# Design review of a minibinder against a Lachnospiraceae N-acetyltransferase

The target was an N-acetyltransferase from Lachnospiraceae.

Target sequence: MGKISIVPFDMEYLEDYYRGFSQEIVKYQWPDTFDSIDDARAVLQDFMDEMKREETLLFSVVDENGKFVGSVEMHGLSEDCPELGVWILEQQQGKGYAFEALNYVLDLAREKYGKRKFFYEADIRNEGSNKLLGKLSGNYEITRLETEELVTDSGKELKLRGNILEARHE

Starting binder sequence: RFGGPPSPRQFKRRLAALRRAAAERGFRVREPSPGALESKTRPAASDLRLLDRVLEEHGPREFETVEALVEFLDENRSPEDYRR

In silico complex, binder last:
């Protein structure tokens, strides 16, 4: 397993984020790819502003050479049950990076922000995310919610299942 | 476009915050709010700047749905809304 660091997002990673957030990455996720790098910049600036207000965690996953390999995020941090998000570059998947990144932000949210419950949503067909959820069940009690069917603006059909993760240990 | 939320849940929270901020400024949406999560989420700074600019340029407006409000804001969005 390669060594990674989880660091706050900075605009030095904008181009990597924009290019990495590809059609394959969003295939089974609610967001679509960005229409332009300017659109990506606008979205990521909003997230950075939210992070300054402690309403969002936005971290980049970088390898031992400092290269961007993915993103891990927590949204709605001011709420009782904030939402996790994670994605790893297609060619960097299968190395345990998503699990390590998720645990980093989960630990931070529990230890610094006192959160005990977390929301994680994945399409029922997303094998990687569903396997990742299984790995998280080792340290979290998971309550599966009802599957919600929807169609995105681009016509993408999704079957999203939400999950509530609750820490087993205090 | 009113892009960016990472999920339906966060989209709904952003819309609720936007609708609340718009109402404070005199905009109105006739459709009732659907069952929504209670939210402590503050409106995005870019949304607030957009609402203030649109209010100054067009005055308060009324919309049938929240989607109509969003479409109007998207038509008036400017890169300036994302600068400090």
């Amino acid at each position: 397993m390669g060594k990674i660091s989880i660091v706050p997002f900075d605009m030095e990673y904008l181009e990597d984020y924009y290019r990495g957030f590809s059609q394959e990455i969003v295939k089974y996720q609610w967001p679509d790819t960005f229409d332009s790098i300017d659109d990506a910049r606008a979205v990521l600036q909003d997230f950075m502003d939210e992070m300054k207000r402690e309403e969002t965690l936005l971290f980049s996953v970088v390898d031992e050479n400092g290269k961007f390999v993915g993103s891990v995020e927590m949204h709605g941090l001011s709420e009782d049950c904030p939402e996790l998000g994670v994605w790893i570059l297609e060619q960097q998947q299968g190395k345990g990076y998503a699990f390590e990144a998720l645990n980093y932000v989960l630990d931070l949210a529990r230890e610094k922000y006192g959160k005990r419950k977390f929301f994680y949503e994945a399409d029922i067909r997303n094998e990687g995310s569903n396997k990742l959820l299984g790995k998280l069940s080792g340290n979290y009690e998971i309550t599966r919610l009802e599957t919600e069917e929807l169609v995105t603006d681009s016509g993408k059909e999704l079957k999203l299942r939400g999950n509530i993760l609750e820490a087993r240990h205090e | 476009r009113f892009g960016g939320p990472p999920s339906p849940r966060q989209f709904k929270r952003r819309l609720a915050a936007l609708r609340r901020a718009a109402a404070e400024r005199g905009f109105r949406v006739r459709e009732p709010s659907p069952g929504a999560l209670e939210s402590k989420t503050r409106p995005a700074a870019s949304d607030l700047r957009l609402l203030d600019r649109v209010l100054e340029e067009h005055g308060p407006r009324e919309f049938e749905t929240v989607e109509a409000l969003v479409e109007f804001l998207d038509e008036n969005r400017s890169p300036e809304d994302y600068r400090r």

All structures and outcomes described here were computed predictions, and none was confirmed by experiment.

## The start of the first helix and the central loop

Trial 1 changed binder Ser7 to Trp and Pro8 to Phe, and the variant ranked far lower than the starting design. Ser7 had hydrogen-bonded to target Glu83, while Pro8, at the start of the first helix, had rested against target Trp30 and Leu160. The variant could not be placed reliably on the target, so its contacts were unknown. The aromatic rings may have been too bulky for a spot that had held small residues.

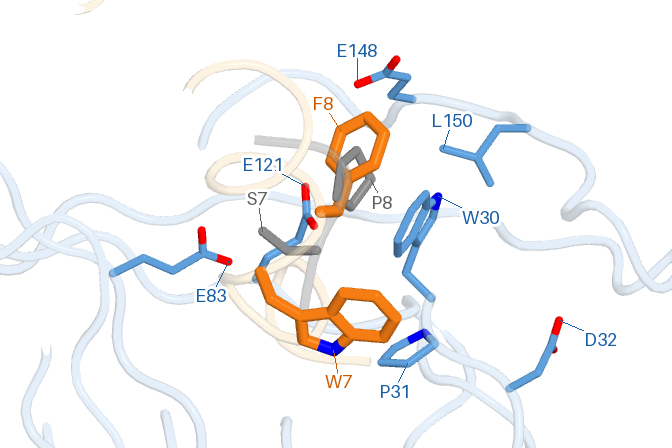
Binder Ser7 to Trp and Pro8 to Phe, overlaid on the earlier pose, with old side chains in gray, new ones in orange and target residues, including Trp30 and Glu83, in blue. Here and below, any dashes link polar atoms that lie close in one sampled model; the discussion ignores those that don't recur across predictions.

Trial 2 combined Gln10 to Tyr, Ser39 to His and Tyr82 to Met in the binder, for a large predicted loss. Gln10 had touched target His75 and hydrogen-bonded to target Glu83. Ser39, in the binder's central loop, had hydrogen-bonded to target Glu79, and Tyr82 had lain against target Ala42. Again no dependable complex emerged. Disturbed hydrogen bonds were a plausible cause, though no single substitution could be blamed, and the starting design remained the current lead.

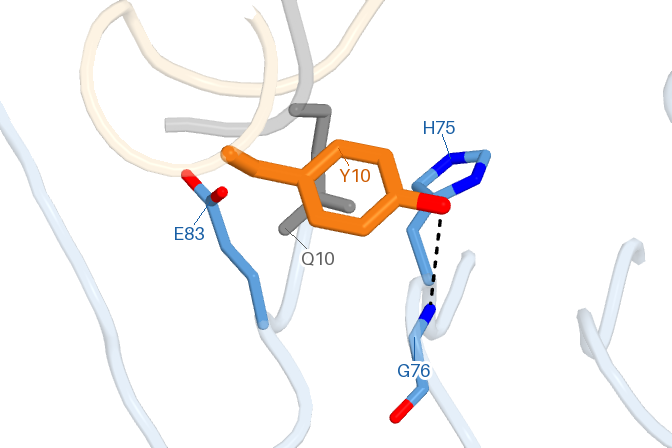
Binder Gln10 to Tyr, with target His75, Gly76 and Glu83.

In trial 3, binder Pro6 to Leu and Thr41 to Gln were together computed to be favorable. Leu6 met the same target residues as the proline, Phe47 and His75. Thr41 had hydrogen-bonded to target Glu79; Gln41 did so through its backbone and also lay against target Gly76 and Glu79. Binder Pro5 gained contact with target Phe21, Phe34 and Val43. The added nonpolar packing may have outweighed the losses, which included the hydrogen bond from binder Gln10 to target Glu83 and the salt bridge from binder Arg14 to target Asp46. Both substitutions were carried forward.

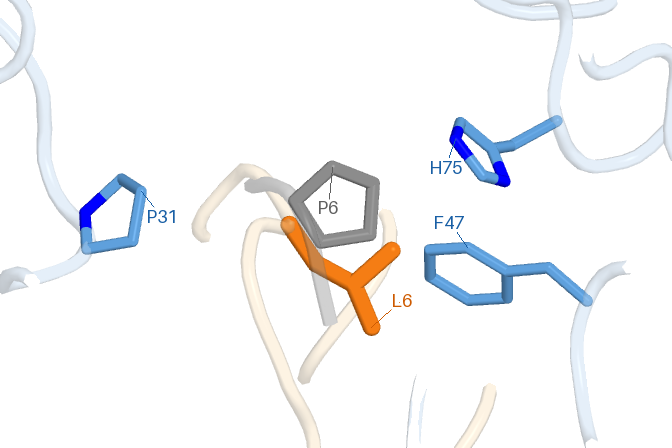
Binder Pro6 to Leu, with target Pro31, Phe47 and His75.

## The N-terminal loop and the surface around target Arg53

Trial 4 changed binder Pro5 to Tyr, Arg42 to Glu and Val66 to Ile, and the result was expected to be a stronger binder. In a shifted pose, Tyr5 kept the proline's contacts with target Phe34 and Val43, gave up those with Phe21, Pro31 and Phe47, and reached Thr33. It also hydrogen-bonded to target Asp35 and Asp39, which a proline side chain cannot do.

Binder Arg42 had formed a salt bridge with target Glu55 but sat near the like charge of target Arg53. Glu42 instead lay against Arg53 and held Glu55 through a backbone hydrogen bond. Binder position 66 had no lasting target contact in either form. The new hydrogen bonds and the relief of repulsion could each have contributed, and all three substitutions entered the current lead.

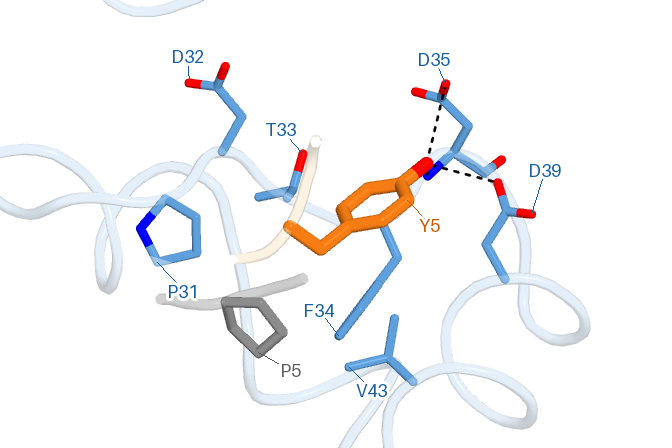
Binder Pro5 to Tyr, with target residues including Phe34, Asp35, Asp39 and Val43.

Trial 5 made one binder substitution, Gly3 to Tyr, and gave a predicted gain. Neither residue held a steady contact with the target, but the neighboring binder Phe2 now settled against target Ala42 and Val43. The benefit therefore seemed indirect: replacing a flexible glycine may have steadied the loop so that Phe2 could reach this nonpolar patch on a target helix. Tyr3 was kept.

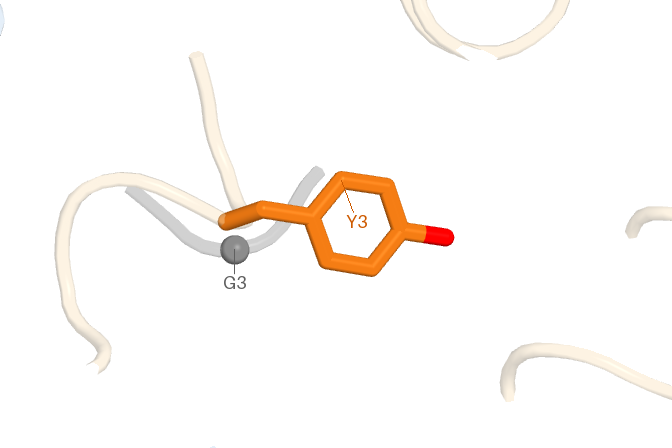
Binder Gly3 to Tyr, with no target residue near enough to be drawn.

In trial 6, binder Gly4 to Phe, Ala45 to Glu and Arg61 to Lys were expected to hurt, and they were dropped. Gly4 had brushed target Trp30, Pro31, Asp32 and Asp153, whereas Phe4 leaned on Asp153 alone. Ala45 had grazed target Asp49, Glu45 made no lasting contact, and position 61 stayed out of the interface. The contacts offered no clear cause, although an added carboxylate near target Asp49 could have been unwelcome.

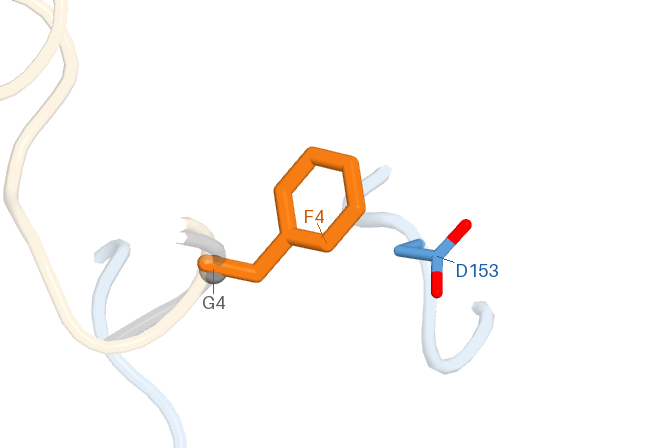
Binder Gly4 to Phe, with target Asp153.

Trial 7 changed binder Glu42 to Arg, Ala44 to Arg and Arg84 to Asn, and ranked far below the current lead. Arg42 kept the backbone hydrogen bond to target Glu55 but put a positive charge back beside target Arg53. Asn84 lost the arginine's salt bridge with target Asp49 and only skimmed target Gln45. The pose moved, and binder Phe2 left target Ala42 and Val43. New salt bridges, from binder Arg44 to target Asp46 and from binder Arg14 to target Glu50, evidently did not compensate.

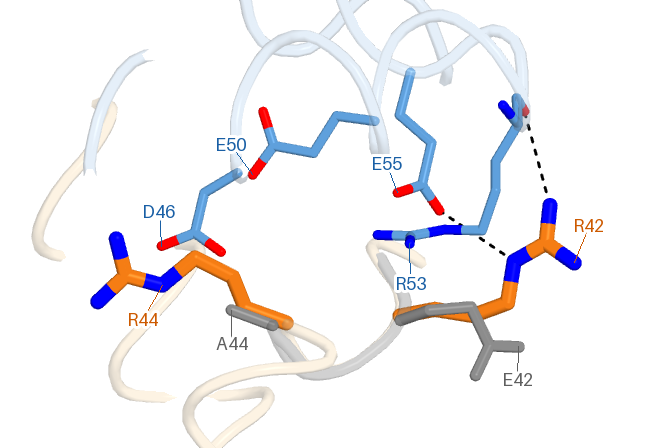
Binder Glu42 to Arg and Ala44 to Arg, with target Asp46, Glu50, Arg53 and Glu55.

## The target's strands and the helix around Ala42

Trial 8 brought together binder Gly4 to Pro, Gln10 to Arg and Glu42 to Tyr, a set computed to be strongly unfavorable. The contacts did not explain this. Pro4 gained a backbone hydrogen bond with target Asp32, Arg10 kept the glutamine's hold on target His75 and added a salt bridge with target Glu73, and Tyr42 preserved the contacts with target Arg53 and Glu55. Backbone strain or the missing negative charge at position 42 might have mattered. None of the substitutions was kept.

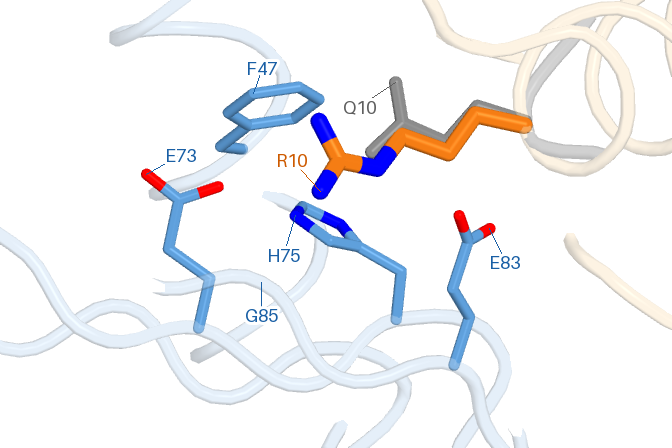
Binder Gln10 to Arg, with target residues including Glu73, His75 and Glu83.

With Phe2 to Ile, Arg9 to Glu and Tyr82 to Met, the design in trial 9 was expected to be a much weaker binder and was set aside. Binder Arg9 had lain against Glu83 and Phe119 on the target's strands. Glu9 lost Phe119 and placed its negative charge next to Glu83, a likely source of repulsion. Binder Ile2 kept target Val43 but traded target Ala42 for Asp39, and binder Met82 hardly reached Ala42, so poorer coverage of that helix may also have counted.

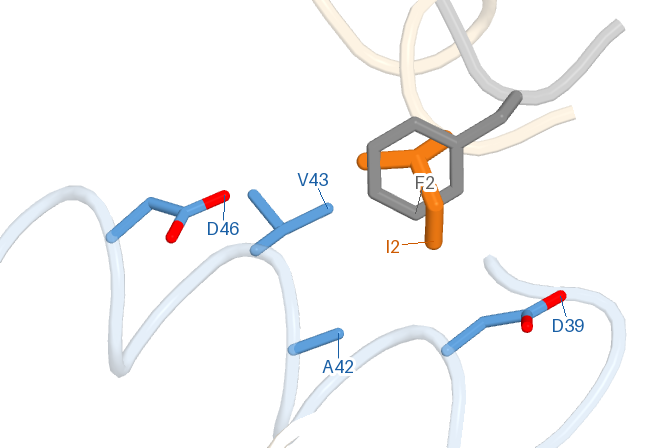
Binder Phe2 to Ile, with target Asp39, Ala42, Val43 and Asp46.

## The central loop and the binder's C-terminal end

Trial 10 changed binder Phe2 to Val, Gln41 to Tyr and Arg84 to Glu, and ranked about level with the current lead, which was retained. The smaller Val2 still covered target Ala42 and Val43. Gln41 had by this stage been touching target Glu55 and hydrogen-bonding to target Glu50; Tyr41 lost that bond and lay against target Glu55 and Glu79. Glu84 let go of target Gln45 and Asp49. Gains elsewhere, including a salt bridge from binder Arg1 to target Asp35, may have balanced these losses.

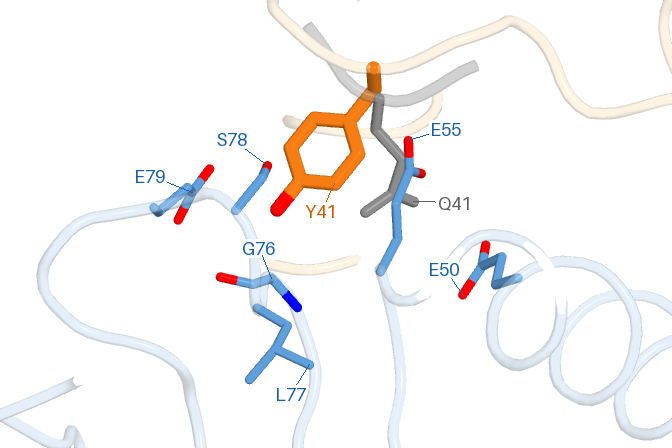
Binder Gln41 to Tyr, with target residues including Glu50, Glu55 and Glu79.

In trial 11, binder Glu42 to Trp alone produced a large predicted loss and was discarded. Glu42 had engaged target Arg53 and Glu55, but the tryptophan found no stable partner. The binder shifted, its Phe2 came away from target Ala42 and Val43, and its Tyr5 lost a hydrogen bond to target Asp35. Fresh contacts, such as binder Tyr3 with target Val43, did not make up the difference. This suggested that position 42 helped set the pose on which the N-terminal loop relied.

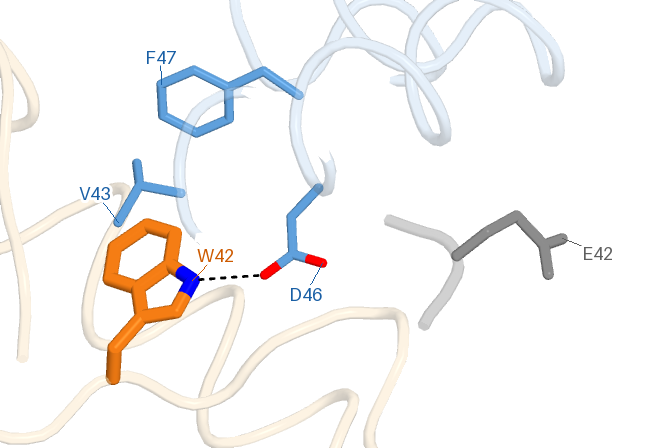
Binder Glu42 to Trp, with the earlier binder overlaid on the new pose and target Val43, Asp46 and Phe47 drawn.

Trial 12, binder Asn76 to His, was computed to be roughly neutral and was not adopted. This position in the third helix had no persistent target contact before or after. The salt bridge from binder Arg84 to target Asp49 disappeared, while binder Glu42 gained packing against target Glu55. As in trial 10, that salt bridge appeared dispensable.

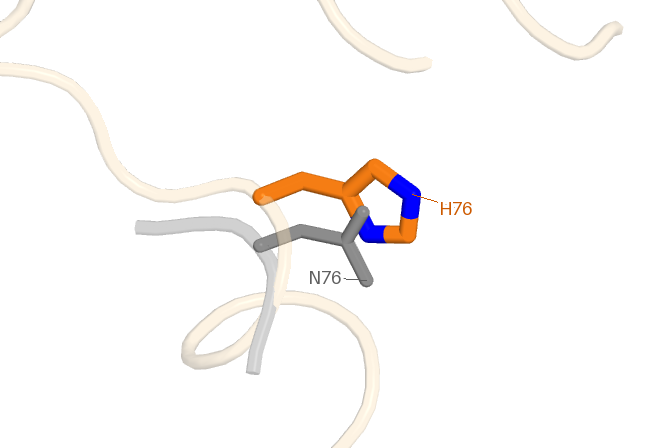
Binder Asn76 to His, with no target residue close enough to be shown.

## The first helix and the target loop around Glu79

Trial 13 changed binder Pro8 to Ile, Gln10 to Met and Glu42 to Gly, and the variant ranked far lower, leaving the current lead in place. Ile8 kept target Trp30 and added target Leu150. Met10 still touched target His75 but lacked the glutamine's hydrogen bond, and Gly42 lost target Arg53 and Glu55. The backbone hydrogen bond from binder Leu6 to target Trp30 also went. The extra hydrophobic contact apparently could not replace these polar ones, though the substitutions' separate effects were unknown.

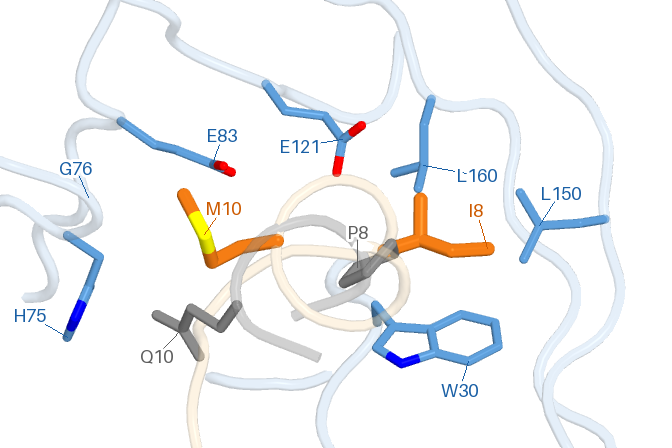
Binder Gln10 to Met and Pro8 to Ile, with target residues including Trp30, His75 and Leu150.

In trial 14, binder Arg9 to Phe, Pro43 to Asp and Ser46 to His were expected to hurt severely, and none was kept. Arg9 had rested on target Glu83 and Phe119, Pro43 had lightly touched target Arg53, and Ser46 had hydrogen-bonded to target Asp46. No trustworthy arrangement was predicted for the variant. Removing a positive charge and adding a negative one may have suited this largely acidic surface poorly.

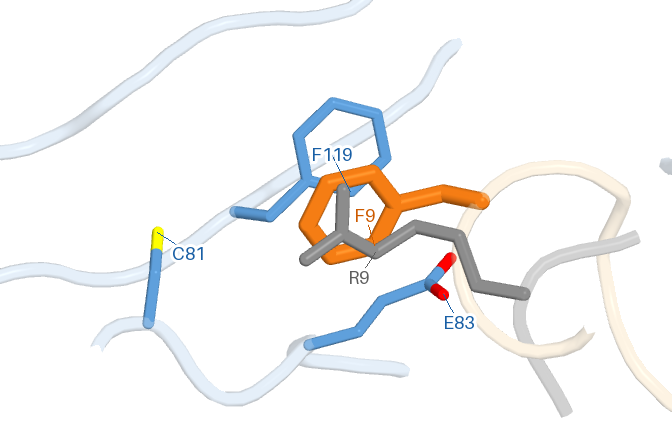
Binder Arg9 to Phe, with target Cys81, Glu83 and Phe119.

Trial 15 paired binder Gln41 to Asn with Ala45 to Met and made essentially no predicted difference, so the current lead stood. The shorter Asn41 stayed against target Glu55 and hydrogen-bonded to target Ser78 in place of Glu50, perhaps an even exchange. Met45 lost the alanine's faint contact with target Asp49 and formed no steady replacement.

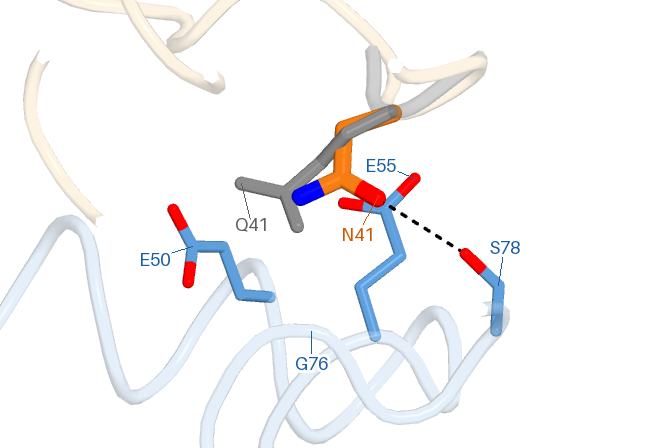
Binder Gln41 to Asn, with target Glu50, Glu55, Gly76 and Ser78.

Trial 16 changed binder Arg13 to His, Leu18 to Ile and Leu69 to Phe, and ranked higher than the current lead. Arg13 had touched target His75 and Gly76 and formed salt bridges with target Glu79 and Glu83, whereas His13 merely rested on Glu79. Positions 18 and 69 had no steady target contact, so the substituted residues' own contacts did not explain the gain.

Elsewhere, hydrogen bonds appeared from the backbone of binder Gly4 to target Trp30 and from binder Ser39 to target Glu79, while binder Tyr5 lost one to target Asp35 and binder Gln41 lost one to target Glu50. Repacking of the binder's helices may have improved the overall fit. All three substitutions were kept.

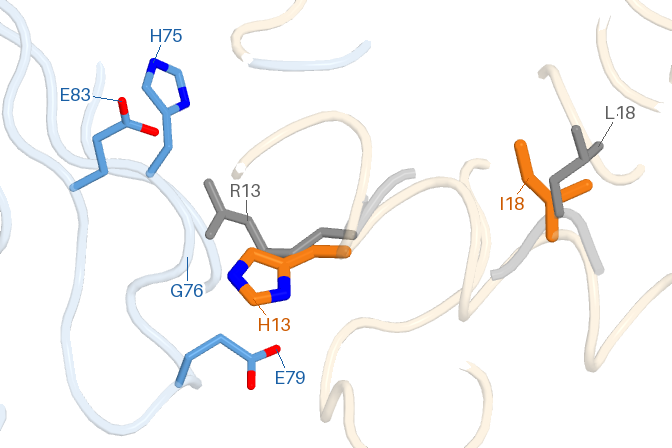
Binder Arg13 to His and Leu18 to Ile, with target His75, Gly76, Glu79 and Glu83.

## The whole interface

The design from trial 16 was the best overall and was expected to be a much stronger binder than the starting design. It carried Gly3 to Tyr, Pro5 to Tyr, Pro6 to Leu, Arg13 to His, Leu18 to Ile, Thr41 to Gln, Arg42 to Glu, Val66 to Ile and Leu69 to Phe.

Final binder sequence: RFYGYLSPRQFKHRLAAIRRAAAERGFRVREPSPGALESKQEPAASDLRLLDRVLEEHGPREFETIEAFVEFLDENRSPEDYRR

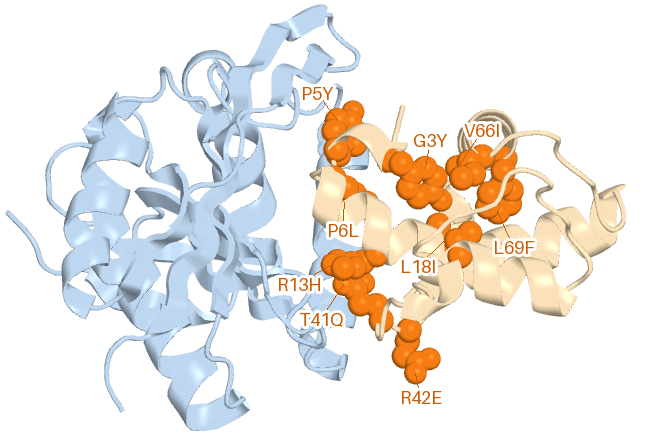
The whole final complex, with the target in pale blue, the binder in pale orange and the side chains that differ from the start as orange spheres.

The predictions favored a binder whose N-terminal loop covered the nonpolar patches of this otherwise acidic site. That meant a hydrophobic residue at position 2 for target Ala42 and Val43, and Leu6 for target Phe47. Binder Tyr5 offered both a ring for target Phe34 and Val43 and hydrogen bonds for target Asp39 and the Asp35 backbone. Tyrosine in place of binder Gly3 was the only gain isolated to one substitution, and it seemed to act through the loop's shape.

Around the first helix, the favored designs retained a small polar Ser7 for target Glu83, a compact Pro8 for target Trp30, a positive Arg9 beside target Glu83 and Phe119, and the amide of Gln10 for target His75. Every variant that altered these positions ranked far lower, although each carried several substitutions.

In the central loop, the predictions favored hydrogen bonds to target Glu79 and a glutamate at binder position 42, next to target Arg53. All variants that replaced this glutamate showed large predicted losses, with only tryptophan tested alone. Binder positions 41, 76 and 84 appeared more tolerant.

The predictions argued against like charges beside target Arg53 or Glu83 and against bulky aromatics at binder positions 7 to 10 or 42. They also gave little support to adding salt bridges for their own sake, since several variants gained them and ranked far lower, while the best design gave up those of binder Arg13.